Engineer: A phenylalanine on the target's sheet sits amid the binder's hydrophobic side chains. The target is the protein component of ribonuclease P from Mariniphaga: MDKLFSEGETFLFYPLKVVHTEISFQEPFLAKVGFAVSKKLFKRAVRRNLIKRRMREAYRLNKHLLTPDELSTKKAIFFIYVSKEVLSFKTIEKAMKKSLSSLAESINSVP

The starting design is a 69-residue minibinder: SSITVFTDEDGEVVVVVEDDDESFAEAIAKAFVRMLKAAAEEDGGEKYSRKELRKAERKMLKAVLSDEQ

Modelled complex:
Amino acid sequence: MDKLFSEGETFLFYPLKVVHTEISFQEPFLAKVGFAVSKKLFKRAVRRNLIKRRMREAYRLNKHLLTPDELSTKKAIFFIYVSKEVLSFKTIEKAMKKSLSSLAESINSVP
Amino acid sequence: SSITVFTDEDGEVVVVVEDDDESFAEAIAKAFVRMLKAAAEEDGGEKYSRKELRKAERKMLKAVLSDEQ
Repeated sequence: MDKLFSEGETFLFYPLKVVHTEISFQEPFLAKVGFAVSKKLFKRAVRRNLIKRRMREAYRLNKHLLTPDELSTKKAIFFIYVSKEVLSFKTIEKAMKKSLSSLAESINSVP
Repeated sequence: SSITVFTDEDGEVVVVVEDDDESFAEAIAKAFVRMLKAAAEEDGGEKYSRKELRKAERKMLKAVLSDEQ
């Protein structure tokens, strides 16, 4: 196993900053995901929990854009919320769909 | 910082990060290491070495910091 982790890539579909990489696994499995909300931007736990739930639900409803088959399970993806506002589910979901579509395109293309 | 790792209903490893200190980027990098450990355990295969995990942590930290706004 020559590399634990290939060089990470980042992009932004506001309010989501996406950090992703391919990880060498011995067997294919579902994508690994992380969701991050800053206490510096949101001091109230209620606000942070709401944002985290919205990001997780947006991902859950739309993760099929990444994983139509077994080959898409070799990614680690972090979604980082970068807005100072508590944005609606619809706004977050739009960004999530764009992010997942972009990730799916990069899986199938040569850089 | 608070980092929660669990497996969802679809068998996917999920990590949730709530930074409770001054270094959000460091919390994310640590969460990435926990994600790697959980993924290796779910896979039933090889565990990452301590050296590999530290390298992964440093790389994630750099990625987060280079685009932190």

How do they meet?

Analyst: That residue is Phe78, covered mainly by the binder's first helix, while the binder's second strand pairs with the target's sheet. Every structure and outcome here is a prediction, with no experiment behind it. Each mutant is compared with the template, the best design so far.

Engineer: What about F24M+E52L+V64F? Binder Phe24 lies against target Ala36, Val37, Ser38 and Ile80, Val64 touches target Lys17 and Ile80, and Glu52 has no lasting partner.

Analyst: Computed binding goes down sharply. No reliable pose emerges, and this mutant alone cannot show which swap is responsible.

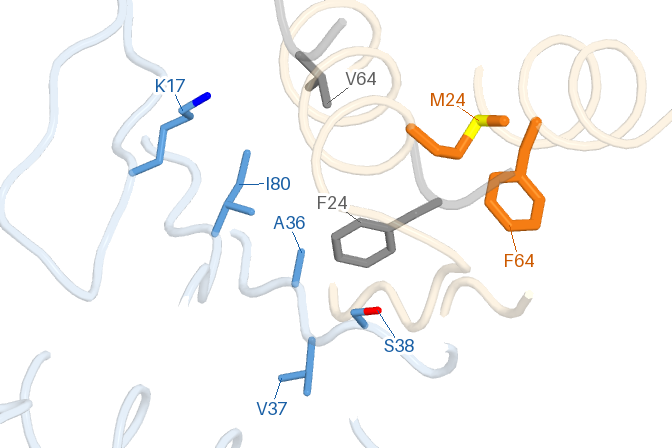
F24M and V64F near target Lys17, Ala36 and Ile80, with old side chains gray, new ones orange and target residues blue. The close-ups each come from a single predicted structure, whose polar contacts are dashed; the text goes by what most predictions agree on, which may be fewer bonds.

Engineer: And F6T? Binder Phe6 rests on target Arg56.

Analyst: Computed binding holds steady. Threonine only grazes the arginine, so the ring seems to contribute little.

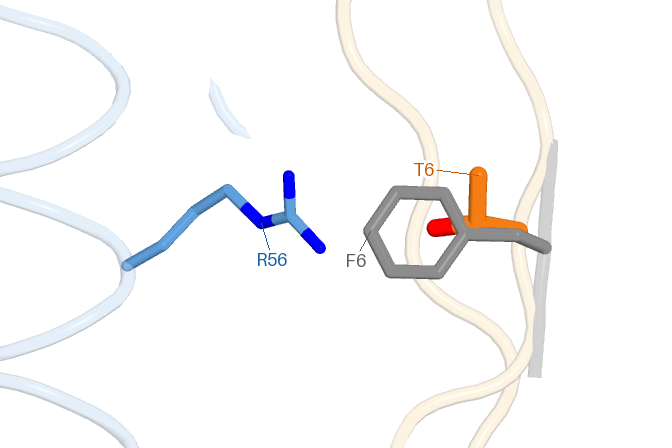
F6T beside target Arg56.

Engineer: Take G11K+L36D+D67E. Binder Gly11 has no regular contact, Leu36 meets target Ile23, and Asp67 hydrogen-bonds to target Thr10 and touches Lys17.

Analyst: Computed binding goes far down, with no trustworthy pose. Burying aspartate against isoleucine could be costly, but the swaps cannot be separated.

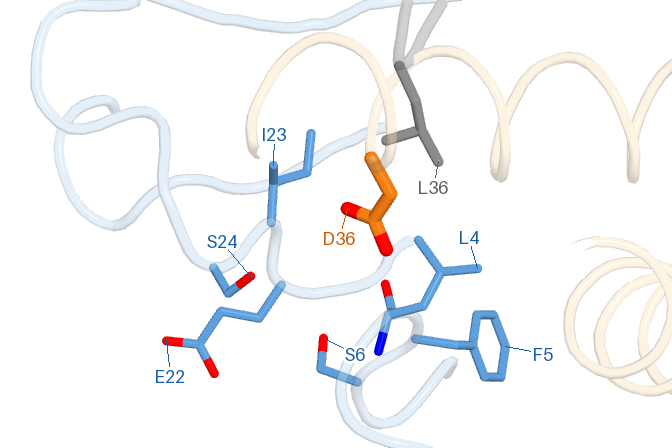
L36D near target Glu22, Ile23 and Ser24.

Engineer: What does D43A do? Binder Asp43 sits near the like charge of target Glu27.

Analyst: It leaves computed binding about level. Alanine scarcely reaches Glu27, and binder Glu68 gains a hydrogen bond to target Thr10. Any repulsion was probably mild.

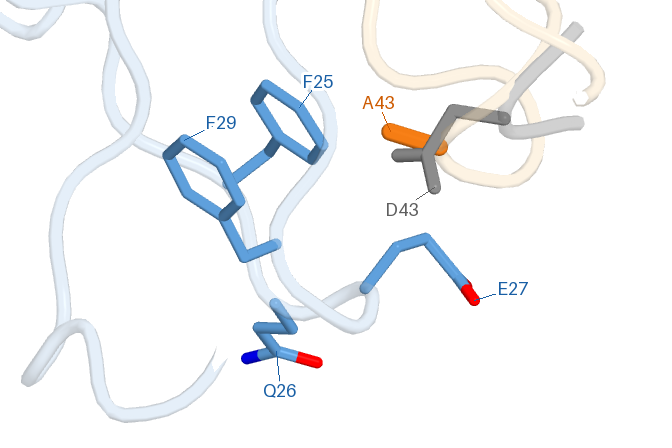
D43A near target Phe25, Gln26 and Glu27.

Engineer: How about E46L, where the binder's glutamate hydrogen-bonds to target Gln26?

Analyst: There is no real change in computed binding. Leucine finds no stable partner, suggesting that this loop's hydrogen bond is dispensable.

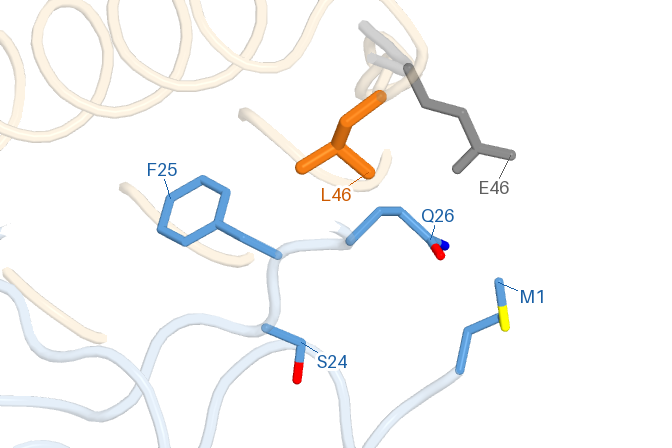
E46L near target Ser24, Phe25 and Gln26.

Engineer: And V16E? Binder Val16 leans on target Lys52.

Analyst: Computed binding goes up, and this becomes the template. Glutamate keeps that contact and forms salt bridges with target Lys52 and Arg56. Matching their positive charge apparently outweighs the hydrogen bonds lost at binder Glu12 and Val13.

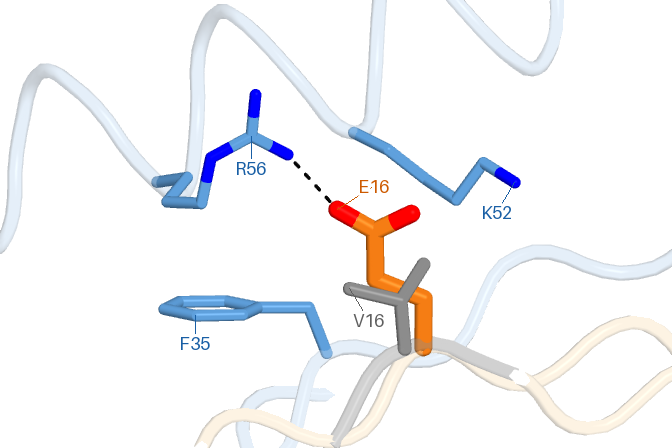
V16E with target Phe35, Lys52 and Arg56.

Engineer: Consider E18L+D43Q+Y48K. Binder Glu18 forms salt bridges with target Arg48 and Lys52, Asp43 touches target Glu27, and Tyr48 brushes target Ser24 and Phe25.

Analyst: Down goes computed binding, by a wide margin. The new side chains hardly meet the target. Glu18's bridges vanish, along with those from binder Glu16 to target Lys52 and binder Asp20 to target Lys39. Lost charge pairing is a plausible cause, though no swap is isolated.

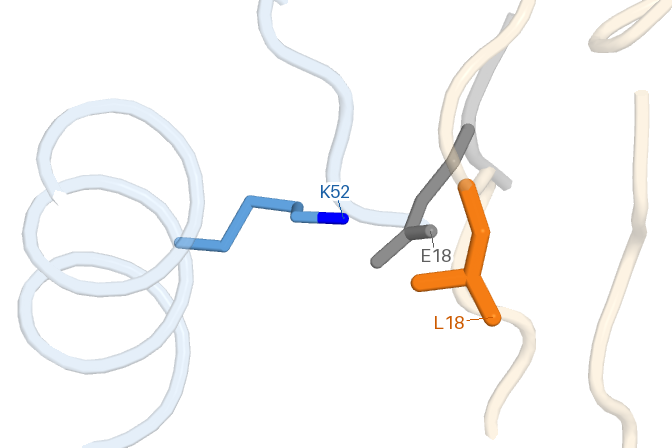
E18L near target Lys52, with the old binder overlaid on the new pose.

Engineer: What about D20A alone? Binder Asp20 makes a salt bridge with target Lys39.

Analyst: Computed binding goes down steeply, and the pose becomes uncertain. Alanine cannot pair with lysine, so the aspartate may anchor this end of the strand.

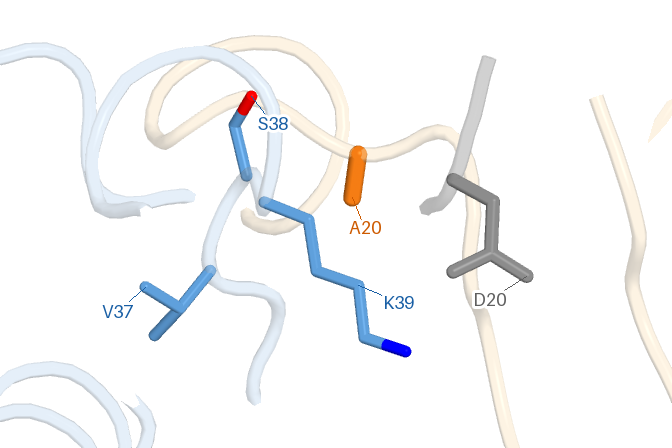
D20A near target Val37, Ser38 and Lys39, with the mutant overlaid on the earlier pose.

Engineer: Now F24M+A63L+E68L. Binder Phe24 still covers target Ala36, Val37, Ser38 and Ile80, Ala63 just reaches target Thr10 and Val19, and Glu68 has no steady partner.

Analyst: Computed binding goes up greatly, and all three swaps enter the template. Met24 keeps target Ala36 and Ser38, Leu63 spreads over target Gly8, Glu9, Thr10 and Val19, and Leu68 skims target Lys17. Leucine may fill space that alanine left empty, but the credit belongs to the set.

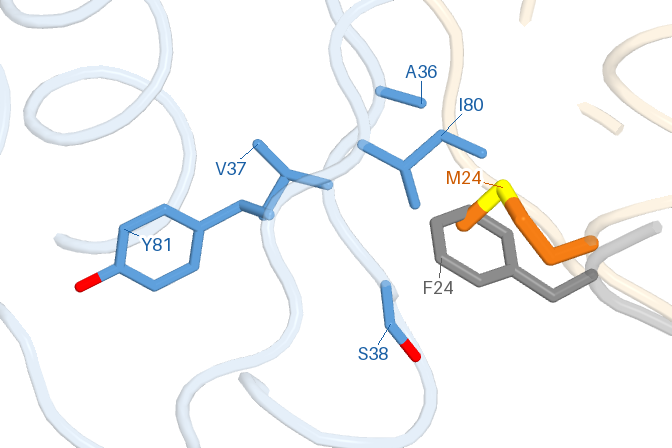
F24M near target Ala36, Val37, Ser38 and Ile80.

Engineer: And D10E, where binder Asp10 pairs with target Lys63?

Analyst: Computed binding stays about the same. Glutamate keeps the salt bridge, so this loop appears to accept either length.

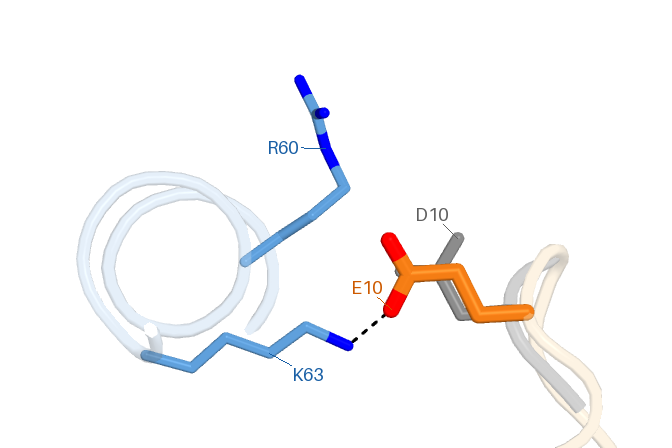
D10E near target Arg60 and Lys63.

Engineer: What of E12D? Binder Glu12 also pairs with target Lys63.

Analyst: Again, computed binding is essentially unchanged. The shorter acid still reaches the lysine, presumably helped by that side chain's flexibility.

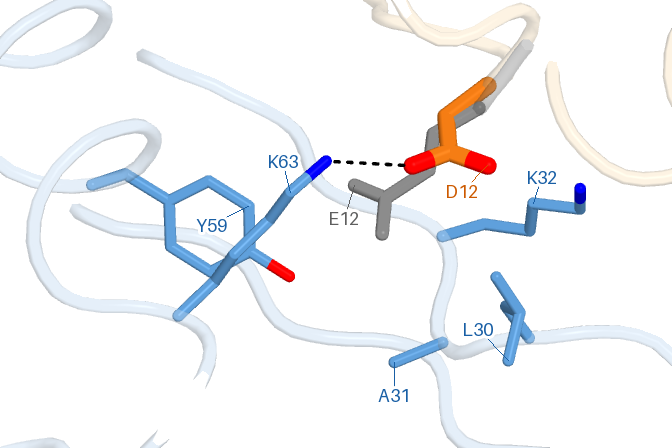
E12D near target Lys32, Tyr59 and Lys63.

Engineer: Then D67A. Binder Asp67 has a hydrogen bond to target Thr10 and a salt bridge with target Lys17.

Analyst: Computed binding goes up, so Ala67 joins the template. It nestles against both residues, and its backbone hydrogen-bonds to target Lys17. Elsewhere, binder Asp8 pairs with target Lys63, and binder Glu12 engages target Phe29 and Leu30. A small, neutral residue may seat the helix better while avoiding the cost of stripping water from an acid.

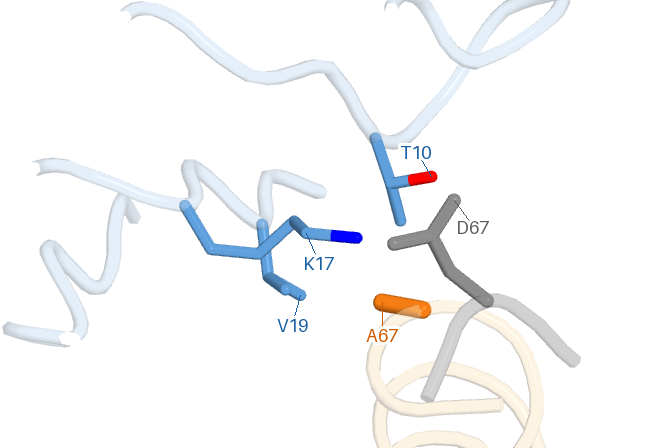
D67A with target Thr10, Lys17 and Val19.

Engineer: How does Y48H fare? Binder Tyr48 hydrogen-bonds to the backbone of target Ser24 and lies against Phe25.

Analyst: Computed binding goes down a long way. The pose changes, and histidine holds no lasting contact. It probably lacks the reach of tyrosine's ring and hydroxyl.

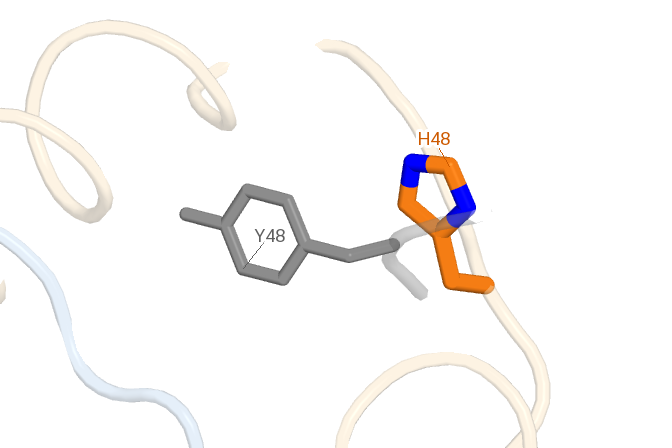
Y48H with the old binder overlaid on the new pose and no target residue near enough to draw.

Engineer: And V17E? Binder Val17 makes backbone hydrogen bonds with target Phe35 and Val37, and its side chain touches Ala36.

Analyst: The swap sends computed binding far down. The pose shifts, and glutamate pairs with target Arg48 and Lys52 instead. Those salt bridges apparently cannot replace the strand pairing and a snug nonpolar fit.

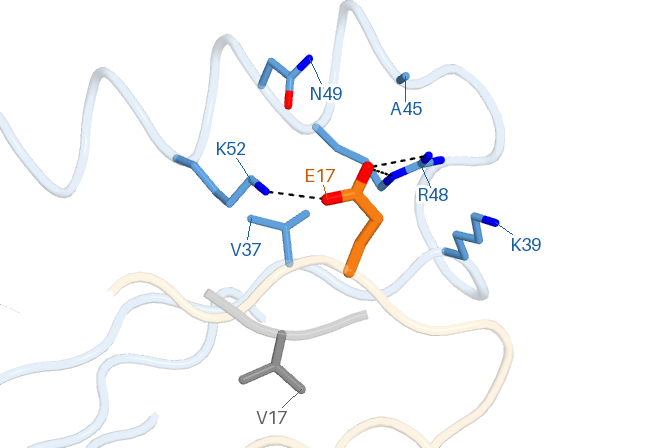
V17E near target Val37, Arg48 and Lys52, with the old binder overlaid on the new pose.

Engineer: What about V13A? Binder Val13 only brushes target Lys32 and Val33.

Analyst: Computed binding goes down. Alanine has no steady contact, and binder Glu12 loses target Phe29, Leu30 and Lys32, although binder Asp10 gains a bridge to target Arg60. Valine favors strands, so it may hold its neighbor in place.

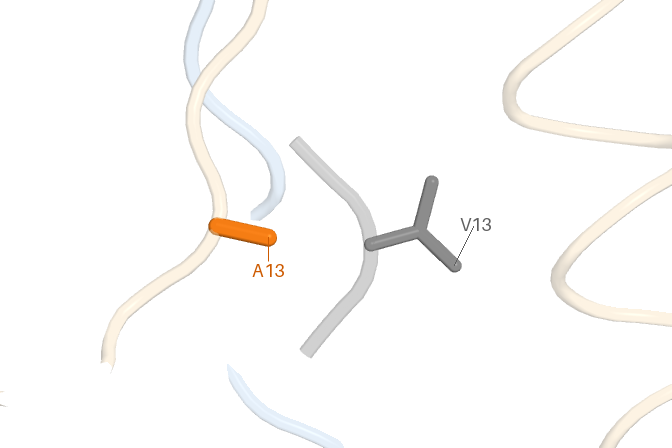
V13A with the old binder overlaid on the new pose and no target residue within drawing range.

Engineer: And V17P, replacing the binder valine that pairs with target Phe35 and Val37?

Analyst: Computed binding goes down heavily. The pose shifts, leaving proline in faint contact with target Val37, Lys39, Arg48 and Lys52. Proline lacks a backbone NH to donate. As with glutamate, disrupted strand pairing is the likely cost.

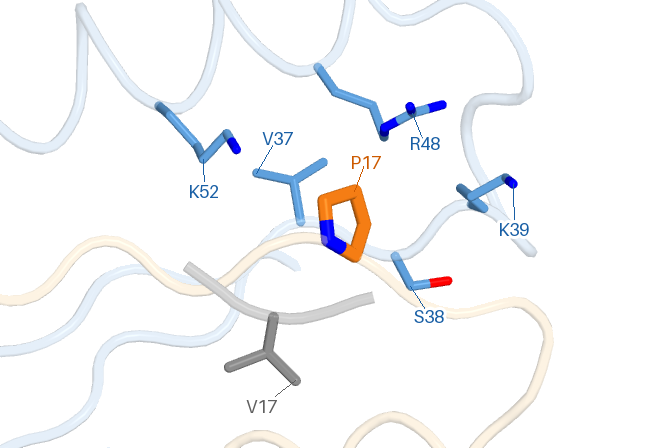
V17P near target Val37, Lys39 and Arg48, with the old binder overlaid on the new pose.

Engineer: Take E18D+L63Y+S66A. Binder Glu18 bridges to target Arg48 and Lys52, Leu63 covers target Glu9, Thr10 and Val19, and Ser66 has no regular partner.

Analyst: Computed binding ends up far down. Asp18 keeps the bridges, Ala66 stays free, and Tyr63 adds hydrogen bonds to the backbone of target Gly8 and His20. However, binder Val15 leaves target Phe78. Tyrosine's bulk might displace the binder, though the swaps are not tested separately.

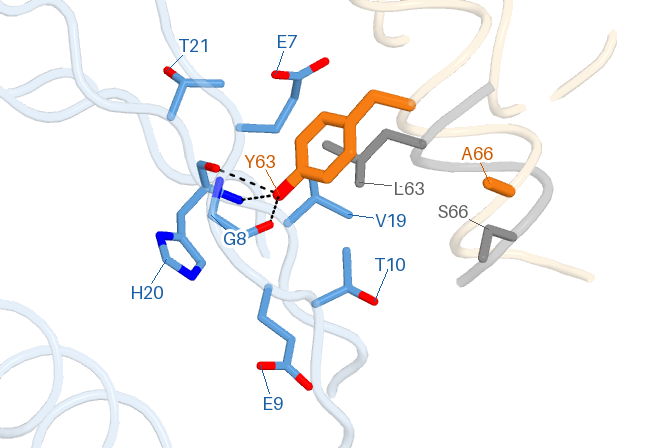
L63Y and S66A near target Gly8, Thr10, Val19 and His20.

Engineer: What does V64F do by itself? Binder Val64 now touches target Val19.

Analyst: It takes computed binding down sharply. The ring also reaches target Phe78 and Ile80, while binder Glu12 loses target Phe29, Leu30 and Lys32. Crowding seems likely, and could also account for the earlier mutant carrying this swap.

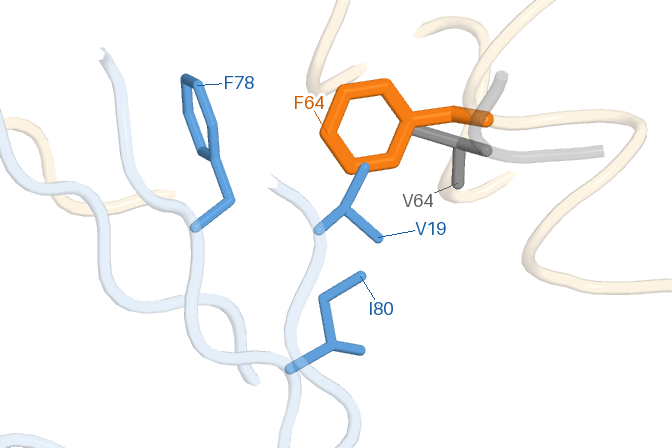
V64F with target Val19, Phe78 and Ile80.

Engineer: And D43E+V64I+A67D? Binder Asp43 now hydrogen-bonds to the backbone of target Gln26 and Glu27, Val64 meets target Val19, and Ala67 rests on target Thr10 and Lys17.

Analyst: Computed binding goes down substantially. Glu43 loses those hydrogen bonds and faces target Glu27's like charge, Ile64 keeps target Val19, and Asp67 bonds to target Thr10 but leaves Lys17. Undoing D67A probably contributes, but each swap's share is unknown.

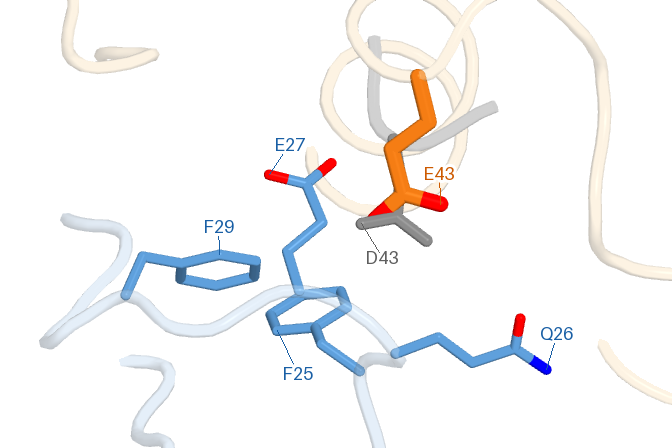
D43E near target Phe25, Gln26 and Glu27.

Engineer: Which design comes out best overall?

Analyst: The one carrying V16E+F24M+A63L+D67A+E68L, with a confidently modelled interface and computed binding far above the start: SSITVFTDEDGEVVVEVEDDDESMAEAIAKAFVRMLKAAAEEDGGEKYSRKELRKAERKMLKLVLSALQ

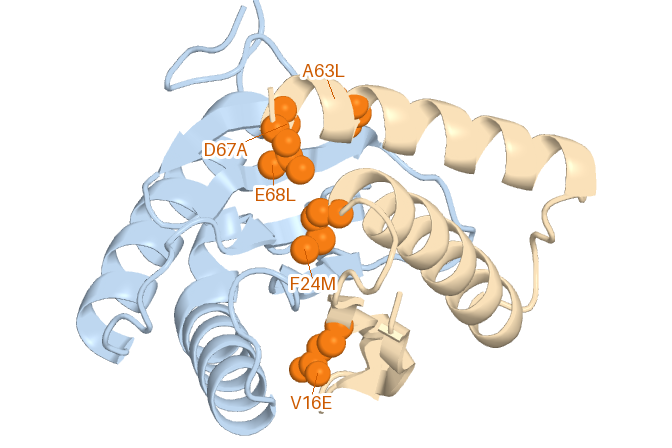
The final complex, with the target pale blue, the binder pale orange and side chains that differ from the start as orange spheres.

Engineer: So what does this target want from a binder?

Analyst: The predictions favor a strand whose positions 15 and 17 pair with target Val33, Phe35 and Val37, with valine kept at binder positions 13 and 17. They favor acids at binder positions 16, 18 and 20, facing target Arg48, Lys52, Arg56 and Lys39. Either acid seems to serve at 10 and 12.

Binder Ile28, Ala31, Phe32 and Met35 form a nonpolar cover over target Phe78, though no swap probes them, and binder Tyr48 appears to secure the edge at target Ser24 and Phe25. Near target Thr10, Lys17 and Val19, the favored binder residues are valine at 64, alanine at 67 and, less certainly, leucine at 63.

The predictions argue against charge or proline at binder position 17, removing the acid at 20, histidine at 48 and a bulky ring at 64. Extra contacts seem to help only when the rest of the interface stays seated.